# Mutational Analysis of an Antibody Fv Against Glycine Cleavage System H Protein

The target is a bacterial glycine cleavage system H protein.

Target sequence: MNVPEGIKYTKEHEWCRKEEDGTVTIGITDHAQDALGDVVYVELPQVGEEYESGSELAEVESTKATAPVYSPVTGKVVAVNDQVESTPELVNRSPYDEGWLVRMEMSVPSQYSKLLTAESYRKHLEEEEEG

Starting Fv, numbered sequentially along each chain: VH: EVQLVESGGNLVQPGGSLRLSCEVSGFTLSSYSMSWVRQAPGQGLEWLSIIYSTGYASYAESVKDRFTISRPDSKNTLYLQMNSLRAEDTGTYFCARIQRRIRHGSGVWGQGTTVTVSS VL: DIQMTQSPSSLSASVGDRVTITCQASQDVHSFLNWYQQKPGKAPKLLIYGADTLQTGVSSKFSGSGSGTHFTLTISSLQPEDIATYYCQQLFWDSKSFGGGTKVEIK

Predicted starting complex, target first:
Amino acid sequence: MNVPEGIKYTKEHEWCRKEEDGTVTIGITDHAQDALGDVVYVELPQVGEEYESGSELAEVESTKATAPVYSPVTGKVVAVNDQVESTPELVNRSPYDEGWLVRMEMSVPSQYSKLLTAESYRKHLEEEEEG
Amino acid sequence: EVQLVESGGNLVQPGGSLRLSCEVSGFTLSSYSMSWVRQAPGQGLEWLSIIYSTGYASYAESVKDRFTISRPDSKNTLYLQMNSLRAEDTGTYFCARIQRRIRHGSGVWGQGTTVTVSS
Amino acid sequence: DIQMTQSPSSLSASVGDRVTITCQASQDVHSFLNWYQQKPGKAPKLLIYGADTLQTGVSSKFSGSGSGTHFTLTISSLQPEDIATYYCQQLFWDSKSFGGGTKVEIK
């Protein structure tokens, strides 16, 4: 289970990476894509839409089930990954790179620092497996 | 105005084949996920198939390997090819447009077309 | 492989009655449960999605609740135009299964 260092995580299995320009890139973790199985559909927001932290930002549909994607931060959508809409399997093959979903401009930057580190997320995964 | 109009329902013998059509207007067919749902006389709704906007298709176990959903490019028409028909396939067949979030379900429905499988 | 069980299968009630219909899933469907109304001879109409969210244009006399495996649809004051069959549908698992329906009539 790949959990890269230097980015942030949520308990709902989203990852969030702060870029040099202060925007954040968001996707689902390697754990999430593996649990879902083959992704067949992704619904992404429109650029310019605003979301509160914890609200539903996107939807990922697999051959097995549906997974809502919750926004890790409050902000405005500035980009979406058009390649994932046409090639949803990128979410499986490259969850932290080509499989990114949404980029946002944060309106509450302090929310980023409160997200889980890689270490905290790994501990969360261990706790879920133990029950 | 968004409209879905089913056609092609007919009387067929067991073992036969039939192709249903769903003509759409008021939206780009390939931009939406679409579904077929049937209803036997006096019975409940039964989900049959979905075709996602990506082109991936999924089927209910009851029709897997006998039915094929399709959406040819440059047509505003969704199809359901039904092969090896059985008496239990008798019913009204609806096409439906699924909302952009799949979990929000089917927000637009056609009026249905009737299939009767009888000798 | 998800079975959706509705109860009752039919009911009769008086005008003005509060009516409650239940839907039970054989496995956890979280909140991904929709309710449809189908009047005789007509196509189904979406009433509620996500267990409790009213579809645009639908009367607030309809309300939904529940999560996991147990769900309810409530009609706050039954009227003649509510004579219909009501269906639940789960949308969490790939089978997208409907319940068997509940036929509602006026006494």

The structures and binding effects described here, however plausible, are computed rather than measured.

## 1. Heavy-chain Arg101

In silico, histidine in place of heavy-chain Arg101 should raise affinity. The arginine forms salt bridges with target Glu43 and Glu56, whereas histidine only grazes Glu43. Heavy-chain Arg100 also loses its hold on target Tyr41 and Glu43, while heavy-chain Ile102 gains packing against target Glu56 and Ala58. That packing may compensate, though the contacts do not clearly explain the gain. This candidate becomes the baseline.

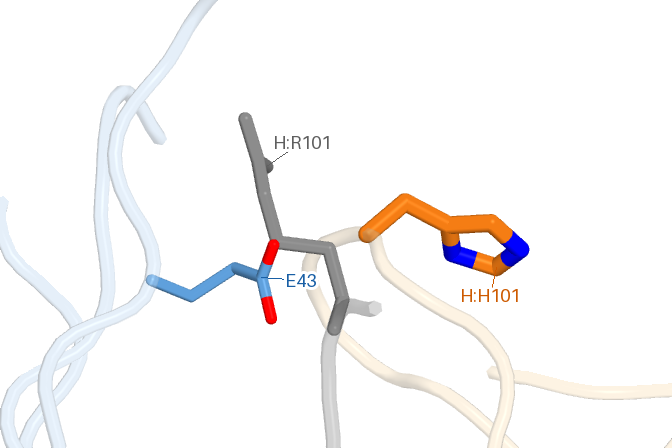
Histidine (orange) in place of heavy-chain Arg101 (gray, overlaid on the new pose), beside target Glu43 (blue). In every panel, a dashed line is a polar contact in that particular model; some don't hold up in repeat predictions, and the text doesn't count them.

## 2. Heavy-chain Ser33

Asparagine in place of heavy-chain Ser33 yields a binder predicted to be tighter. Serine scarcely reaches target Tyr41 from CDR-H1, but asparagine rests against it, suggesting that the longer side chain fills a gap. The mutation is carried forward.

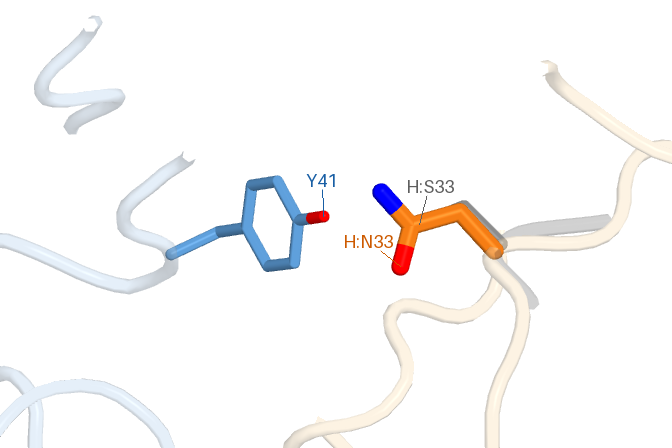
Asparagine in place of heavy-chain Ser33, beside target Tyr41.

## 3. Heavy-chain Ser53, Thr54 and Tyr56; light-chain Asp94

This candidate has glycine, tyrosine and leucine in place of heavy-chain Ser53, Thr54 and Tyr56, respectively, and glutamine in place of light-chain Asp94. Probably, by prediction, it binds far less tightly. In the baseline, Thr54 hydrogen-bonds to the backbone of target Val40, and Tyr56 lies against target Val40 and Thr63. Disturbing this CDR-H2 patch may be costly, but the candidate cannot be placed reliably and no mutation is isolated. The baseline stands.

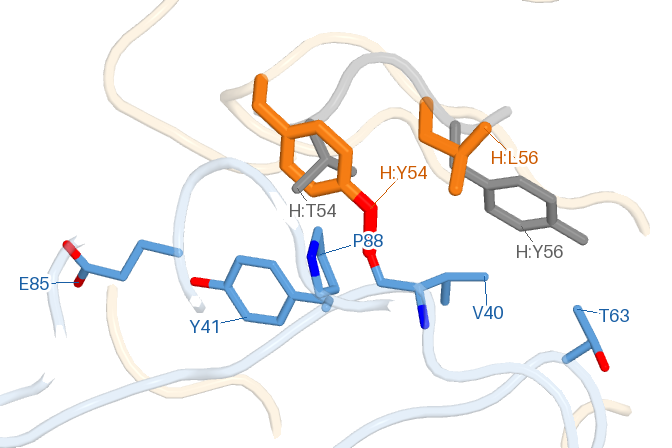
Tyrosine and leucine in place of heavy-chain Thr54 and Tyr56, near target Val40, Tyr41 and Thr63.

## 4. Heavy-chain Asn33 and Arg103; light-chain Thr53 and Asp94

Here serine and histidine stand in place of heavy-chain Asn33 and Arg103, and asparagine and serine in place of light-chain Thr53 and Asp94. The computed verdict is an impaired binder. Ser33 gives up packing on target Tyr41, and His103 trades a salt bridge to target Glu56 for a hydrogen bond. Light-chain position 53 still makes no lasting contact, and Ser94 keeps the backbone bond to target Lys64. Reversing the earlier gain at position 33 is a plausible but unproven cause. None of these mutations is kept.

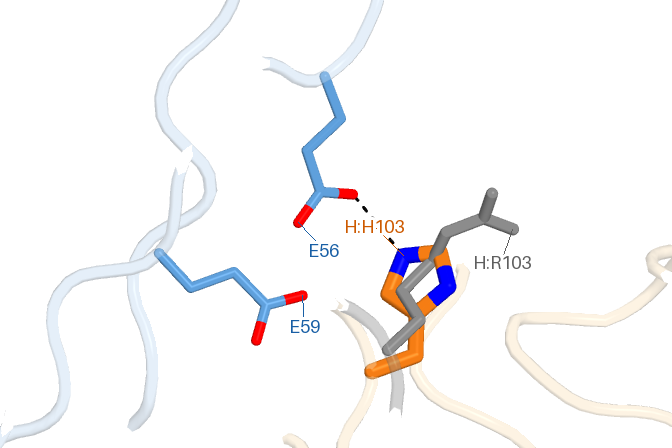
Histidine in place of heavy-chain Arg103, with target Glu56 and Glu59.

## 5. Heavy-chain Tyr56; light-chain Leu91, Phe92 and Lys96

In silico, phenylalanine in place of heavy-chain Tyr56, with methionine, tryptophan and isoleucine in place of light-chain Leu91, Phe92 and Lys96, should lower affinity sharply. In the baseline CDR-L3, Leu91 and Phe92 bond to target Thr66 through their backbones, and Lys96 forms a salt bridge with target Glu61. Isoleucine cannot supply that charge, but without a dependable pose the cause remains open. The baseline is retained.

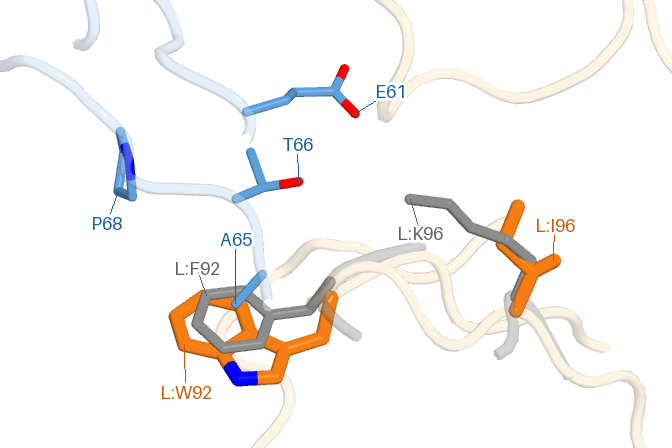
Tryptophan and isoleucine in place of light-chain Phe92 and Lys96, overlaid on the baseline pose near target Glu61, Ala65 and Thr66.

## 6. Light-chain Phe32

Glycine in place of light-chain Phe32 yields a much looser binder in the model. This CDR-L1 ring lies against target Glu59, Thr66 and Pro68. Glycine maintains none of that contact, and heavy-chain Arg103 also stops packing against target Glu56. The lost surface likely explains the decline, and Phe32 stays.

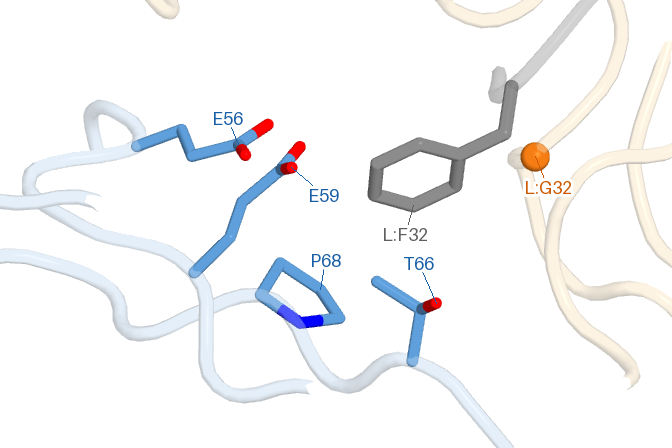
Glycine in place of light-chain Phe32, with target Glu59, Thr66 and Pro68.

## 7. Heavy-chain His101

Methionine in place of heavy-chain His101 is expected to leave the Fv binding far less tightly. The histidine's backbone bond to target Glu43 gives way to packing on Glu56, Ala58 and Glu59, and the pose shifts. CDR-H3 gains further contacts, but heavy-chain Thr54 loses its bond to target Val40 and its packing on Pro88, while heavy-chain Tyr56 leaves target Thr63. The cost may therefore lie in how this CDR-H2 fits the shifted pose. The baseline is unchanged.

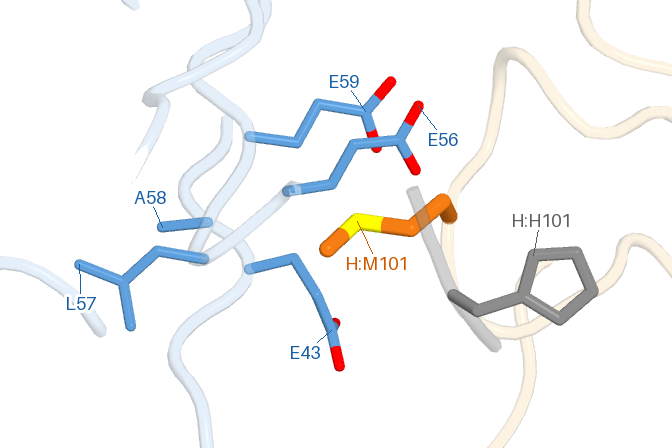
Methionine in place of heavy-chain His101, with the baseline overlaid on the new pose, near target Glu43, Glu56, Ala58 and Glu59.

## 8. Light-chain Phe32

For tyrosine in place of light-chain Phe32, the predicted verdict is a severely impaired binder. Tyrosine adds a hydrogen bond to target Glu59 but no longer covers Pro68, and heavy-chain His104 loses its bond to target Glu61. Since glycine also forfeits Pro68, nonpolar packing there may matter more than an added polar bond. The mutation is discarded.

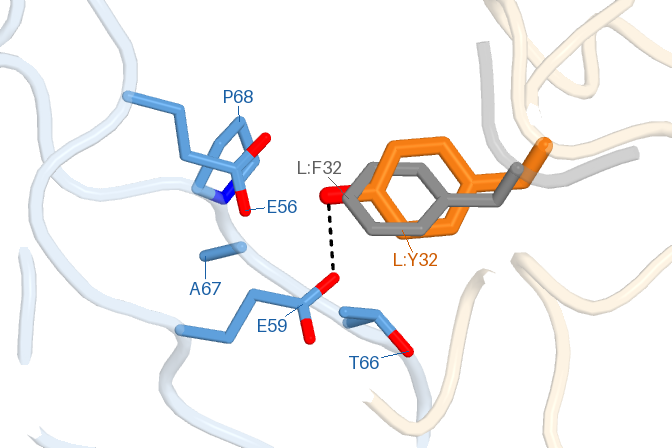
Tyrosine in place of light-chain Phe32, with target Glu59, Thr66 and Pro68.

## 9. Heavy-chain Asn33 and Ile102; light-chain Trp93 and Asp94

In silico, serine and leucine in place of heavy-chain Asn33 and Ile102, with proline and glycine in place of light-chain Trp93 and Asp94, should greatly lower affinity. In the baseline, Ile102 meets target Glu56, Ala58 and Glu59, Trp93 covers target Ala65, and Asp94 pairs backbones with target Lys64. Proline and glycine could reshape CDR-L3, but no trustworthy pose emerges to support this. The baseline stands.

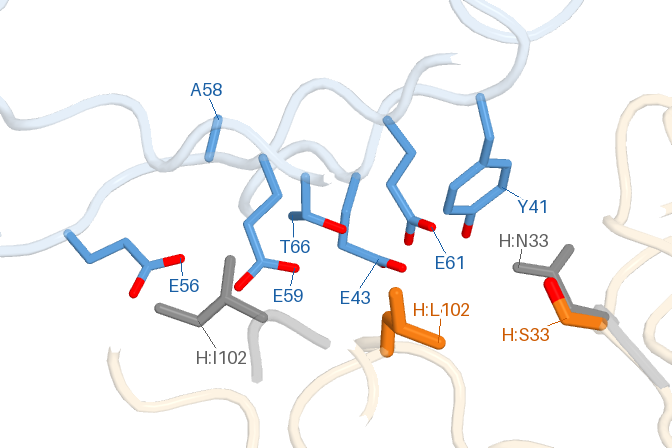
Leucine and serine in place of heavy-chain Ile102 and Asn33, overlaid on the baseline pose near target Tyr41, Ala58 and Glu59.

## 10. Heavy-chain Thr54

Tyrosine in place of heavy-chain Thr54, applied alone, yields a binder predicted to be far looser. Threonine bonds to the backbone of target Val40 and fits against Tyr41 and Pro88, where a bulky ring may lack room, although the new pose is uncertain. This mutation could by itself account for the third candidate's decline, and it is not adopted.

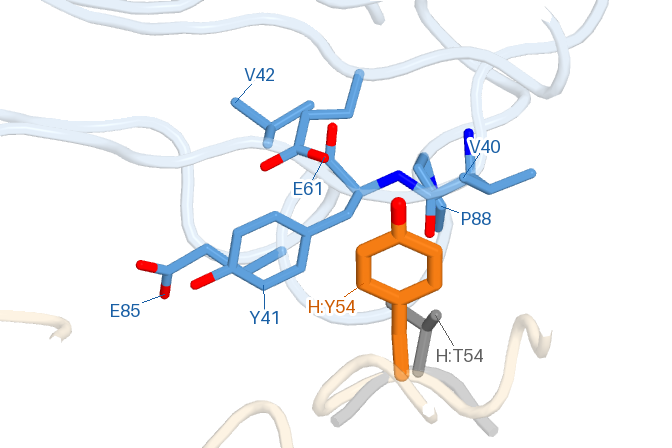
Tyrosine in place of heavy-chain Thr54, overlaid on the baseline pose near target Val40, Tyr41 and Pro88.

## 11. Heavy-chain Thr54, Ile98 and His101; light-chain Asp94

Asparagine, histidine and methionine in place of heavy-chain Thr54, Ile98 and His101, with alanine in place of light-chain Asp94, probably tighten binding, as modelled. Met101 again settles on target Glu56, Ala58 and Glu59, and the pose shifts, but Asn54 preserves the bond to target Val40. Ala94 adds packing on target Lys64, while His98 has no persistent target contact.

Elsewhere in the heavy chain, Ser53 gains a hydrogen bond to target Tyr41 and Arg100 recovers its salt bridge to target Glu43, although Tyr56 and Ile102 shed some packing. Because methionine alone is unfavorable, its effect evidently depends on its companions. Asn54 may accommodate the shift, but no candidate isolates it. All four mutations enter the baseline.

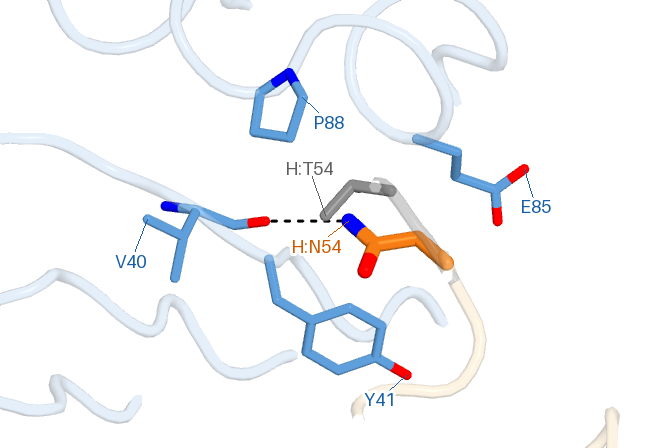
Asparagine in place of heavy-chain Thr54, with target Val40, Tyr41 and Pro88.

## 12. Heavy-chain Arg103

For tyrosine in place of heavy-chain Arg103, the computed verdict is a roughly equivalent binder. Salt bridges to target Glu56 and Glu59 give way to packing on both and a hydrogen bond to Glu56. The residue's backbone bond to Glu59 persists, so the charge appears dispensable. The baseline keeps arginine.

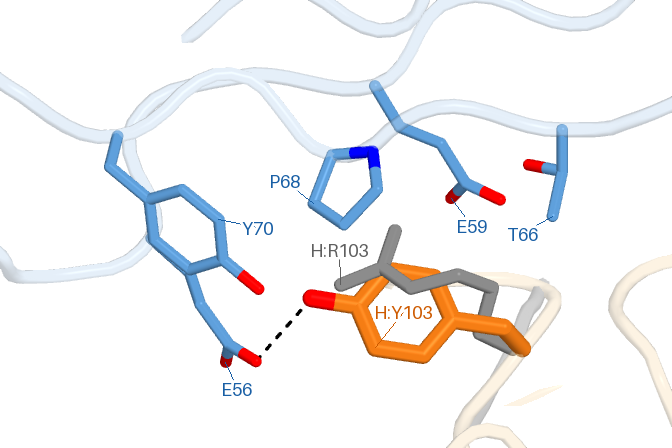
Tyrosine in place of heavy-chain Arg103, with target Glu56, Glu59 and Pro68.

## 13. Heavy-chain Arg100

In silico, glycine in place of heavy-chain Arg100 should lower affinity. Arginine pairs with target Glu43 and hydrogen-bonds to target Tyr51 and the Leu57 backbone, whereas glycine merely brushes Glu43. New packing elsewhere, including heavy-chain Met101 on target Glu43, apparently cannot replace this polar network. Arg100 stays.

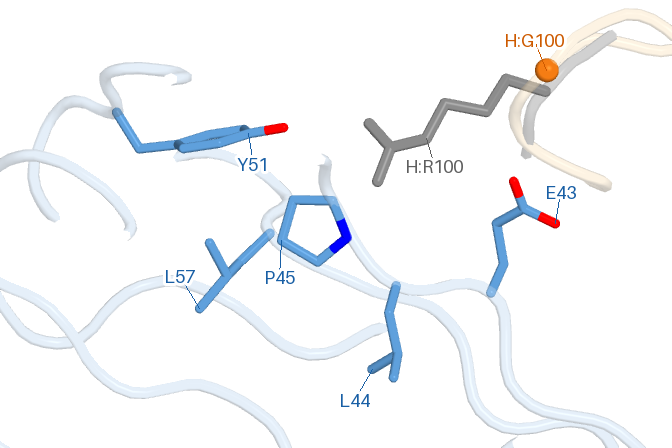
Glycine in place of heavy-chain Arg100, with target Glu43, Tyr51 and Leu57.

## 14. Heavy-chain Arg103

Alanine in place of heavy-chain Arg103 yields a binder predicted to be about equal to the baseline. The salt bridges and the packing on target Pro68 disappear, leaving the backbone bond to target Glu59. As with tyrosine, the main chain seems to provide what matters here. The baseline is unchanged.

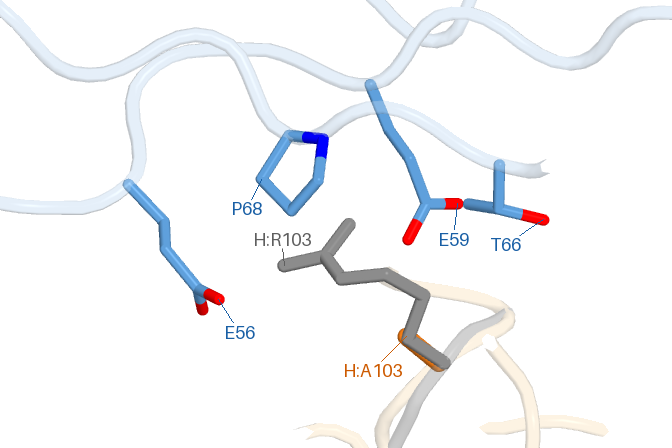
Alanine in place of heavy-chain Arg103, with target Glu56, Glu59 and Pro68.

## What the predictions favor

The best design is the eleventh candidate, predicted to bind far better than the starting Fv. It carries heavy-chain Asn33, Asn54, His98 and Met101, and light-chain Ala94.

Final sequence: VH: EVQLVESGGNLVQPGGSLRLSCEVSGFTLSSYNMSWVRQAPGQGLEWLSIIYSNGYASYAESVKDRFTISRPDSKNTLYLQMNSLRAEDTGTYFCARHQRMIRHGSGVWGQGTTVTVSS VL: DIQMTQSPSSLSASVGDRVTITCQASQDVHSFLNWYQQKPGKAPKLLIYGADTLQTGVSSKFSGSGSGTHFTLTISSLQPEDIATYYCQQLFWASKSFGGGTKVEIK

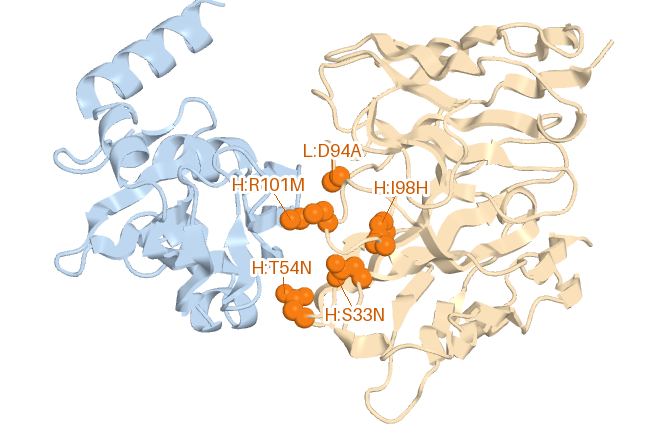
The final complex, with the target pale blue, the binder pale orange and side chains that differ from the start as orange spheres.

Around target Val40 and Tyr41, the predictions favor compact polar residues at heavy-chain positions 33 and 54, alongside the packing of Tyr52 and Tyr56. Against the target's acidic strands, they favor arginine at heavy-chain position 100 and a CDR-H3 backbone that bonds to target Glu59. Positive charge is not needed throughout: heavy-chain position 103 tolerates tyrosine or alanine, and position 101 accepts methionine, though only with its accompanying mutations.

In the light chain, they favor phenylalanine at position 32 against target Pro68, and a CDR-L3 backbone paired with target Lys64 and Thr66. The mutations to avoid, on these predictions, are glycine or tyrosine at light-chain position 32, tyrosine at heavy-chain position 54, glycine at heavy-chain position 100, and heavy-chain Met101 introduced alone.